Researcher: The target is KhpA, a bacterial RNA-binding protein.

Its sequence is MSDLLVYMAKSLVNNPDEVNVKKTERGNTVIFELSVAPDDMGKIIGKNGKRAQAIRSIMKAKYLKTGKRVVVDIVG

The starting nanobody is QVQLVESGGGMVQPGGSLRLSCAASGFTSSIKSLSWVRRAPGKGPEWVSTINLRDGRTSYAESVEGRFTISRDNAKNTLYLQMNSLKPEDTALYYCAKFSIPIDEDGFYYWGQGTQVTVSS

Where do they meet?

Modeller: The site spans a helical face, including target Met41, Ile45 and Arg56, and a strand whose Val70, Val72 and Ile74 pair with the backbone of the binder's CDR3 loop. Numbering runs sequentially along each chain, not by an antibody scheme. All structures and binding effects here are computed predictions, not measurements. Each design is compared with the parent sequence, meaning the best so far, and swaps always refer to the binder.

Researcher: In CDR3, Lys98 forms a salt bridge with target Asp73. What does Lys98Asn do?

Modeller: It underperforms in silico, so the parent sequence stays. No reliable binding pose emerges, plausibly because short, neutral asparagine cannot replace the charge pair.

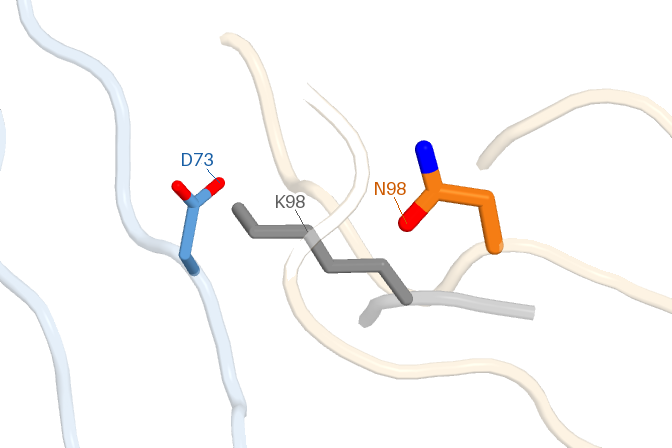
Lys98Asn beside target Asp73, with the old side chain gray, the new one orange and the target blue. In every panel, a dashed line is a polar contact in that particular model; a bond that most other predictions lack is treated as absent in the text.

Researcher: And Pro102Val? That CDR3 proline's backbone hydrogen-bonds to target Arg56.

Modeller: The predicted effect is positive, and this becomes the parent sequence. Val102 rests against target Val71. Valine favors extended backbones, which probably suits a segment running alongside the target strand.

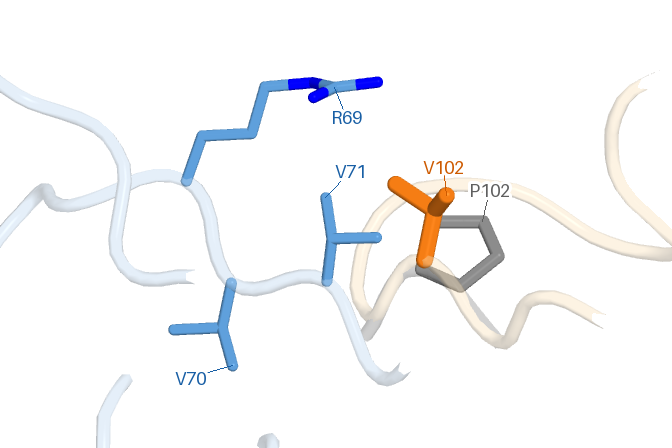
Pro102Val with target Arg69, Val70 and Val71.

Researcher: What about Ile103Val with Tyr109Phe in CDR3? Ile103 touches target Met59, Lys60 and Val70, with backbone bonds to Val70 and Arg56. Tyr109 has no steady contact.

Modeller: The pair outperforms the parent sequence in silico and is carried forward. Val103 keeps the packing and the Val70 bond, while Phe109 reaches target Ile45. Binder Phe99 also gains target Ile44 and Ala52. The nonpolar surfaces may fit more closely, though neither swap can be credited alone.

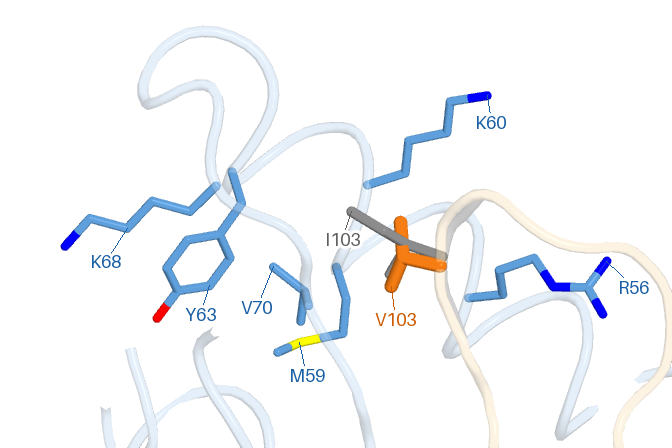
Ile103Val among target Arg56, Met59, Lys60 and Val70.

Researcher: Consider Ser59Arg, Lys98Asp, Gly107Thr and Phe109Asn together. Ser59, in CDR2, touches target Pro38 and Asp39. The others contact target Asp73, Arg56 and Ile45, respectively.

Modeller: That design is strongly disfavored by the calculation and has no dependable pose. Asp98 could repel target Asp73, and Asn109 gives up a hydrophobic ring, but the individual effects cannot be separated.

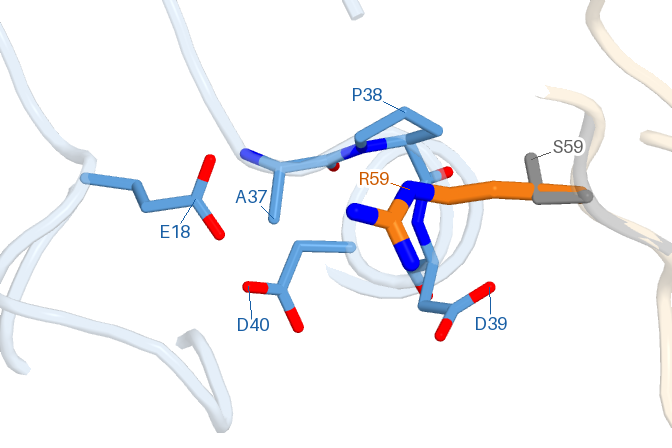
Ser59Arg laid onto the earlier design's pose, near target Glu18, Pro38 and Asp39.

Researcher: How about Ser59Ile, Phe99Asn and Glu105His? Ser59 hydrogen-bonds to target Pro38. In CDR3, Phe99 sits among target Met41, Ile44, Ile45, Ala52 and Ile74, while Glu105 contacts target Arg56 and Arg69.

Modeller: This is expected to be a much weaker binder, and its placement is uncertain. Putting polar asparagine in that hydrophobic cluster is one likely cost, although the other swaps may contribute.

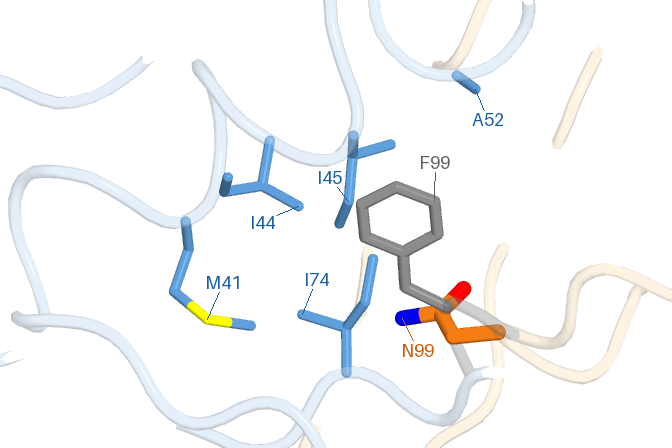
Phe99Asn amid target Met41, Ile44, Ile45, Ala52 and Ile74.

Researcher: Within CDR2, what of Thr50Val, Arg57Tyr and Ser59Asp? Thr50 touches target Met41, Arg57 pairs with target Glu18, and Ser59 lies against target Pro38 and Asp39.

Modeller: The design is far inferior by the score, with no convincing pose. Removing a positive charge and adding a negative one near the target's acidic Glu18 and Asp39 may be responsible.

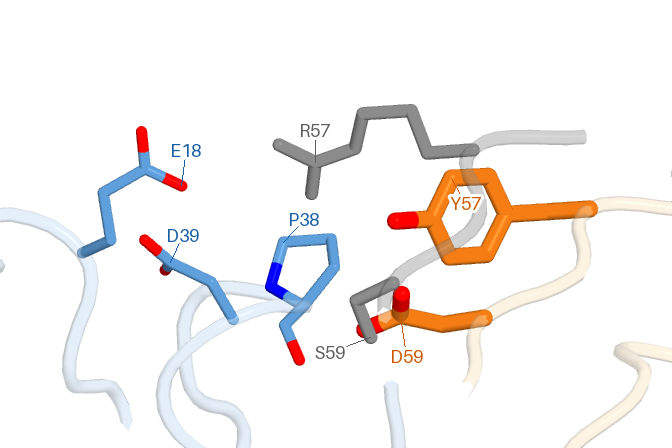
Ser59Asp and Arg57Tyr with target Glu18, Pro38 and Asp39.

Researcher: Ser33, in CDR1, touches target Val75 and hydrogen-bonds to the backbone of Gly76. How does Ser33Asp fare?

Modeller: It underperforms badly in silico. Asp33 keeps those contacts, but binder Lys98 trades its salt bridge with target Asp73 for a bond to the Ile74 backbone. In this sequence, the new acid may draw the lysine away from its partner.

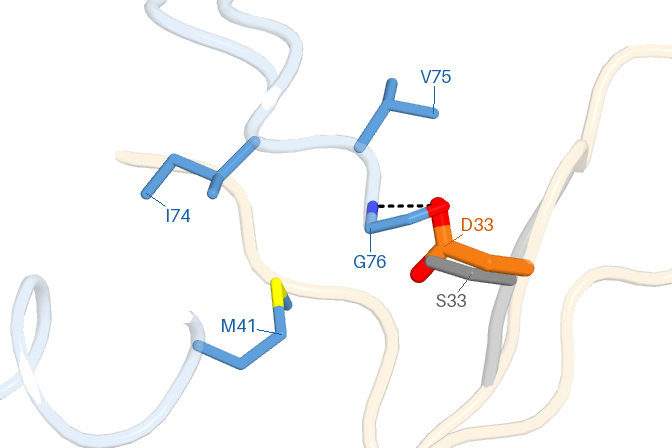
Ser33Asp near target Ile74, Val75 and Gly76.

Researcher: What about Glu105Asp? Glu105 has a salt bridge to target Arg69 and a backbone bond to target Arg56.

Modeller: The predicted effect is negative. The backbone bond survives but the bridge goes, presumably because aspartate is shorter. Binder Phe99, Phe108 and Phe109 also lose some packing.

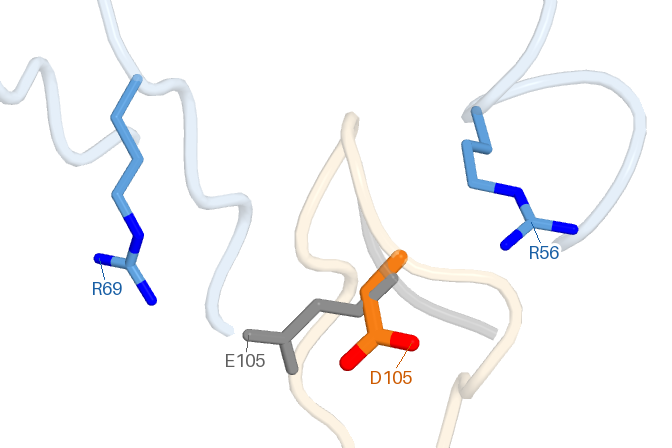
Glu105Asp with target Arg56 and Arg69.

Researcher: Ile101, in CDR3, nestles against target Ala52, Ile55, Arg56 and Ile74, and pairs with the Val72 backbone. What happens with Ile101Pro?

Modeller: The calculation strongly disfavors it. Pro101 retains only target Arg56, and binder Lys98 loses its salt bridge. Proline lacks a backbone amide hydrogen, which probably breaks the strand pairing.

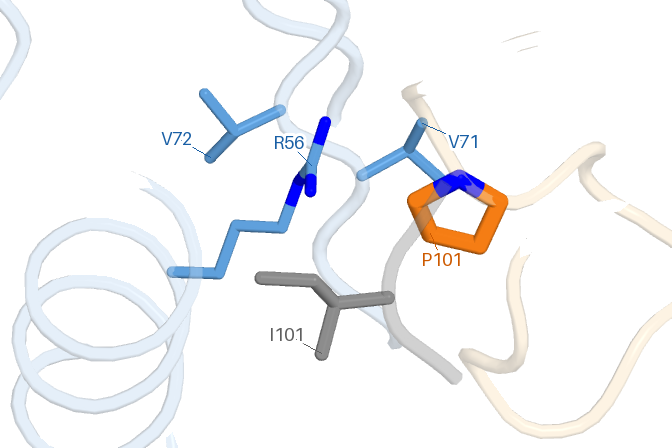
Ile101Pro near target Arg56, Val71 and Val72, with the old binder laid onto the new pose.

Researcher: And Ile101Phe with Val103Trp? Ile101 faces the target helix around Ala52 and Arg56, and Val103 faces Met59 and Lys60 farther along it.

Modeller: A much weaker binder is expected. No trustworthy pose is found, perhaps because the rings are too bulky for the space between the target's helix and strand.

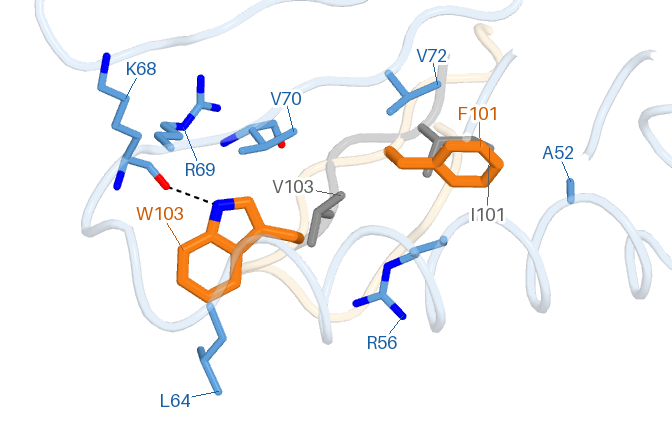
Ile101Phe and Val103Trp with target Ala52, Arg56, Val70 and Val72.

Researcher: Take Ser33Gly with Gly107Asn. Ser33 contacts target Val75 and Gly76, and the backbone of Gly107, in CDR3, bonds to target Arg56.

Modeller: The pair is inferior by the score. Gly33 makes no lasting contact and Asn107 only grazes target Arg56, so losses at either position could explain it.

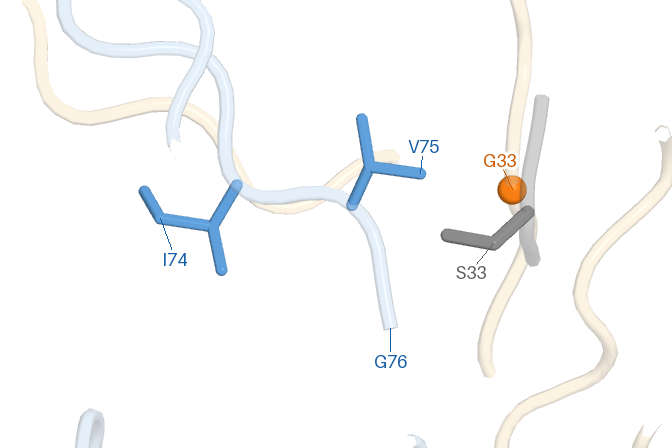
Ser33Gly beside target Ile74, Val75 and Gly76.

Researcher: What if Ser33Gly comes with Arg57Lys? Ser33 has those same contacts, while Arg57 bridges to target Glu18 and leans on Pro38.

Modeller: The predicted effect is strongly negative, and the pose is unresolved. Lysine keeps the charge but may lack arginine's reach and hydrogen-bonding geometry. Losing the serine could matter too.

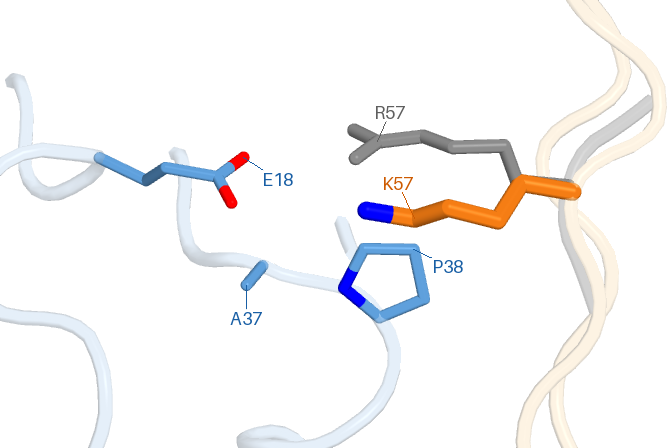
Arg57Lys laid onto the earlier design's pose, by target Glu18, Ala37 and Pro38.

Researcher: How do Ile101Tyr and Val103Tyr fare together? The parent residues touch the target helix and pair with target Val72 and Val70.

Modeller: They underperform by a wide margin in silico. Tyr101 touches only target Arg56, Tyr103 only target Lys60, and both backbone pairings disappear. Large rings seem to push CDR3 off the strand.

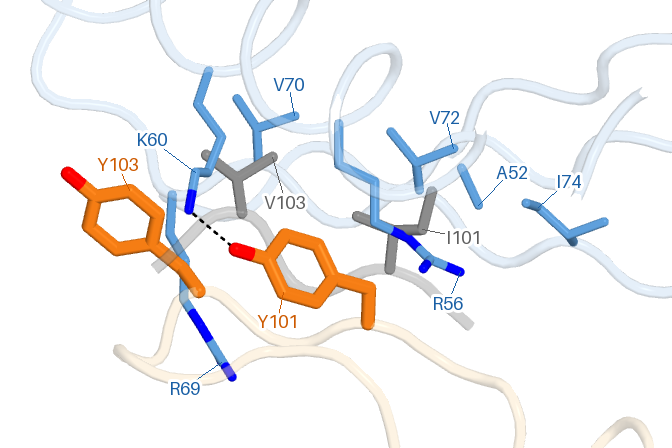
Ile101Tyr and Val103Tyr with target Arg56, Lys60, Val70 and Val72.

Researcher: Consider Ser100Asn, Val102Tyr, Val103Glu and Gly107Glu. In that order, these CDR3 residues contact target Asp73, Val71, the patch around Met59, and Arg56.

Modeller: This design is heavily disfavored by the calculation and cannot be placed reliably. A charged Glu103 in a largely nonpolar patch is one possible cause among several.

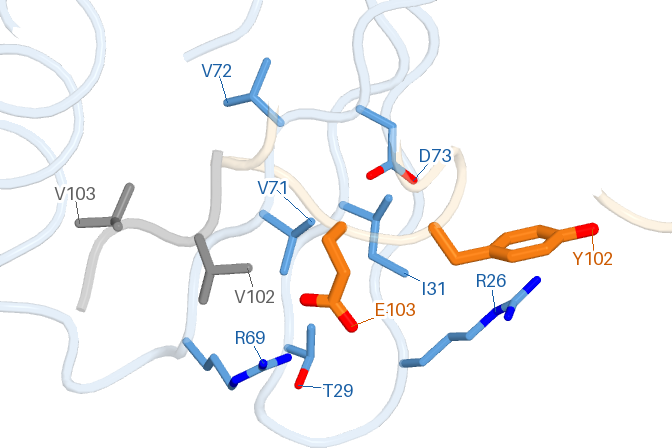
Val103Glu and Val102Tyr laid onto the earlier design's pose, near target Arg69, Val71 and Asp73.

Researcher: What does Ser59Thr do alone? Ser59 hydrogen-bonds to the backbone of target Pro38 and touches Pro38 and Asp39.

Modeller: It is far inferior by the score. Thr59 keeps the Pro38 contacts but loses Asp39, and binder Phe99 and Phe108 lose some packing. The added methyl may shift the binder, suggesting little spare room here.

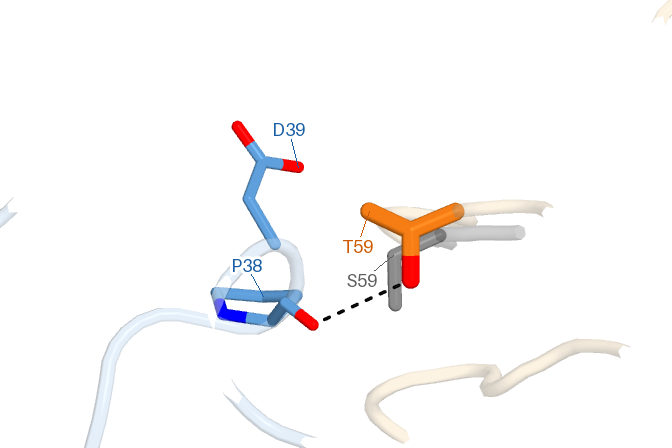
Ser59Thr against target Pro38 and Asp39.

Researcher: Binder Ile31, in CDR1, has no steady target contact. What about Ile31Leu?

Modeller: It is expected to be a weaker binder. Leu31 also stays off the target, yet binder framework residues Gly44 and Pro45 lose target Asn48. The contacts do not explain that distant effect.

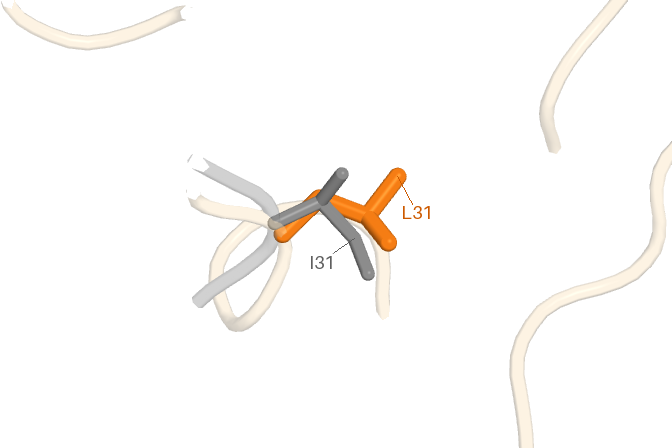
Ile31Leu, with no target residue close enough to draw.

Researcher: Suppose Ser33Asp, Ser100Ile and Phe108Leu come together. Ser33 contacts target Val75 and Gly76, Ser100 hydrogen-bonds to target Asp73, and CDR3's Phe108 covers target Gly49, Ala52, Gln53 and Arg56.

Modeller: The calculation favors this design, which becomes the parent sequence. Ile100 lies against target Val71 and Asp73, Leu108 keeps all but Arg56, and Asp33 preserves the serine's contacts. Binder Lys98 gains a bond to target Ile74 without losing its salt bridge, although binder Ile101 and Val102 shed some packing. The nonpolar contact from Ile100 may compensate, but no design isolates it. Ser33Asp was strongly disfavored alone, so its companions appear to matter.

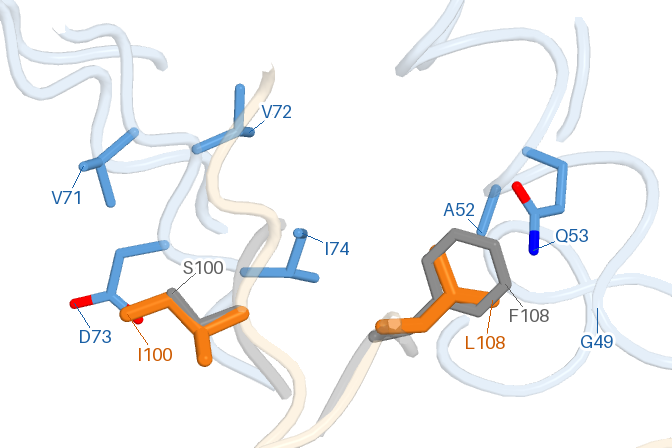
Phe108Leu and Ser100Ile with target Gly49, Ala52, Gln53, Val71 and Asp73.

Researcher: What about Ile31Leu, Asn52Arg, Ser59Gly and Glu105Asp? Ile31 has no steady contact, CDR2's Asn52 bonds to target Gly76, Ser59 contacts target Pro38 and Asp39, and Glu105 now has only its backbone bond to target Arg56.

Modeller: The combination outperforms the parent sequence in silico and replaces it. Arg52 keeps the Gly76 bond and reaches target Pro38. Gly59 makes only faint contact, while binder Trp47 and Tyr60 gain target Asp39, perhaps because glycine permits a closer approach. Leu31 remains off the target, and Asp105 keeps the backbone bond. Those two swaps were each disfavored alone, though position 105 now has no salt bridge to lose. The gain can only be assigned to the group.

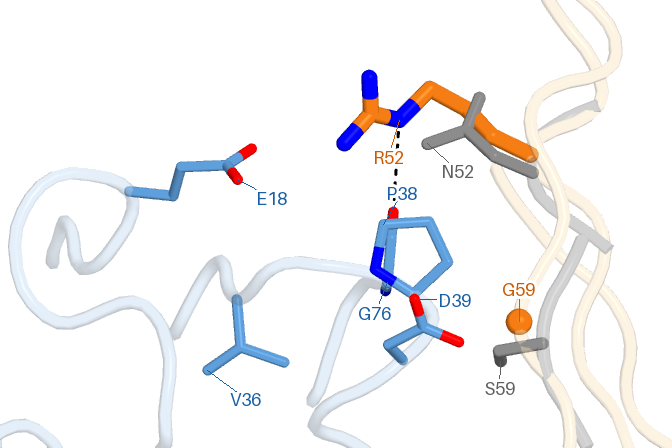
Asn52Arg and Ser59Gly near target Pro38, Asp39 and Gly76.

Researcher: And Gly59Met with Leu108Thr? Gly59 just brushes target Pro38 and Asp39, and Leu108 rests on target Gly49, Ala52 and Gln53.

Modeller: The predicted effect is strongly negative, with no settled pose. Methionine may crowd the CDR2 contact, and threonine offers the target helix less nonpolar surface.

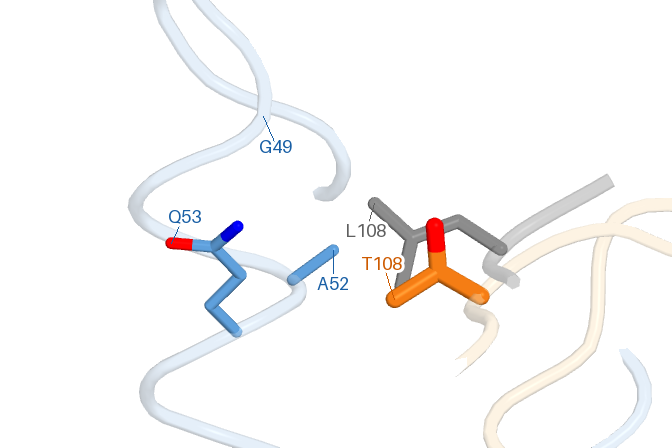
Leu108Thr beside target Gly49, Ala52 and Gln53.

Researcher: Which design is best overall?

Modeller: The one carrying Ile31Leu, Ser33Asp, Asn52Arg, Ser59Gly, Ser100Ile, Pro102Val, Ile103Val, Glu105Asp, Phe108Leu and Tyr109Phe. It is expected to be a much stronger binder than the starting nanobody, and its interface is predicted with confidence.

Its sequence is QVQLVESGGGMVQPGGSLRLSCAASGFTSSLKDLSWVRRAPGKGPEWVSTIRLRDGRTGYAESVEGRFTISRDNAKNTLYLQMNSLKPEDTALYYCAKFIIVVDDDGLFYWGQGTQVTVSS

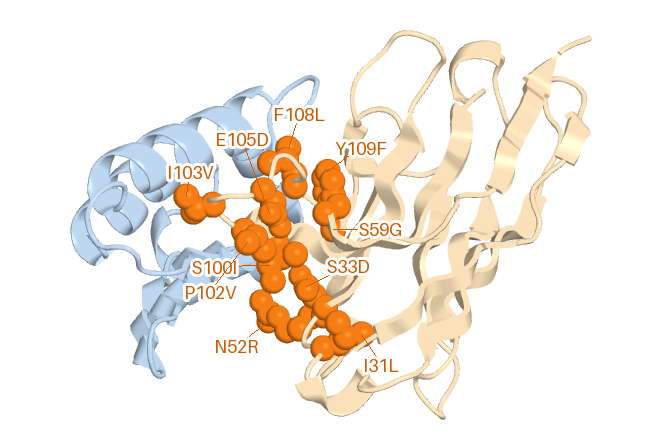
The whole final complex, with the target pale blue, the binder pale orange and side chains that differ from the start as orange spheres.

Researcher: What does this target want from a binder?

Modeller: The predictions favor a CDR3 that extends the target's sheet. Binder Phe99, Ile101 and Val103 pair with the backbones of target Ile74, Val72 and Val70 while turning hydrophobic side chains toward the helices. That suggests an aromatic ring at 99 and compact, branched aliphatic residues from 100 to 103. Binder Trp47, Leu108 and Phe109 add nonpolar cover around target Ile45 and Ala52.

Around that core, they favor complementary charges: binder Lys98 with target Asp73, binder Arg57 with target Glu18, and binder Lys32 and Asp106 with target Glu33 and Arg56, though no swap tests those last two. Binder position 59 does best small, as serine or glycine.

The calculations disfavor proline at 101, paired aromatic rings at 101 and 103, and losing the lysine at 98. Designs with polar replacements at 99, 103, 108 or 109 also fare poorly, though always alongside other swaps. Positions 31, 33 and 105 need judging in context, since swaps disfavored there alone can still belong to a favored combination.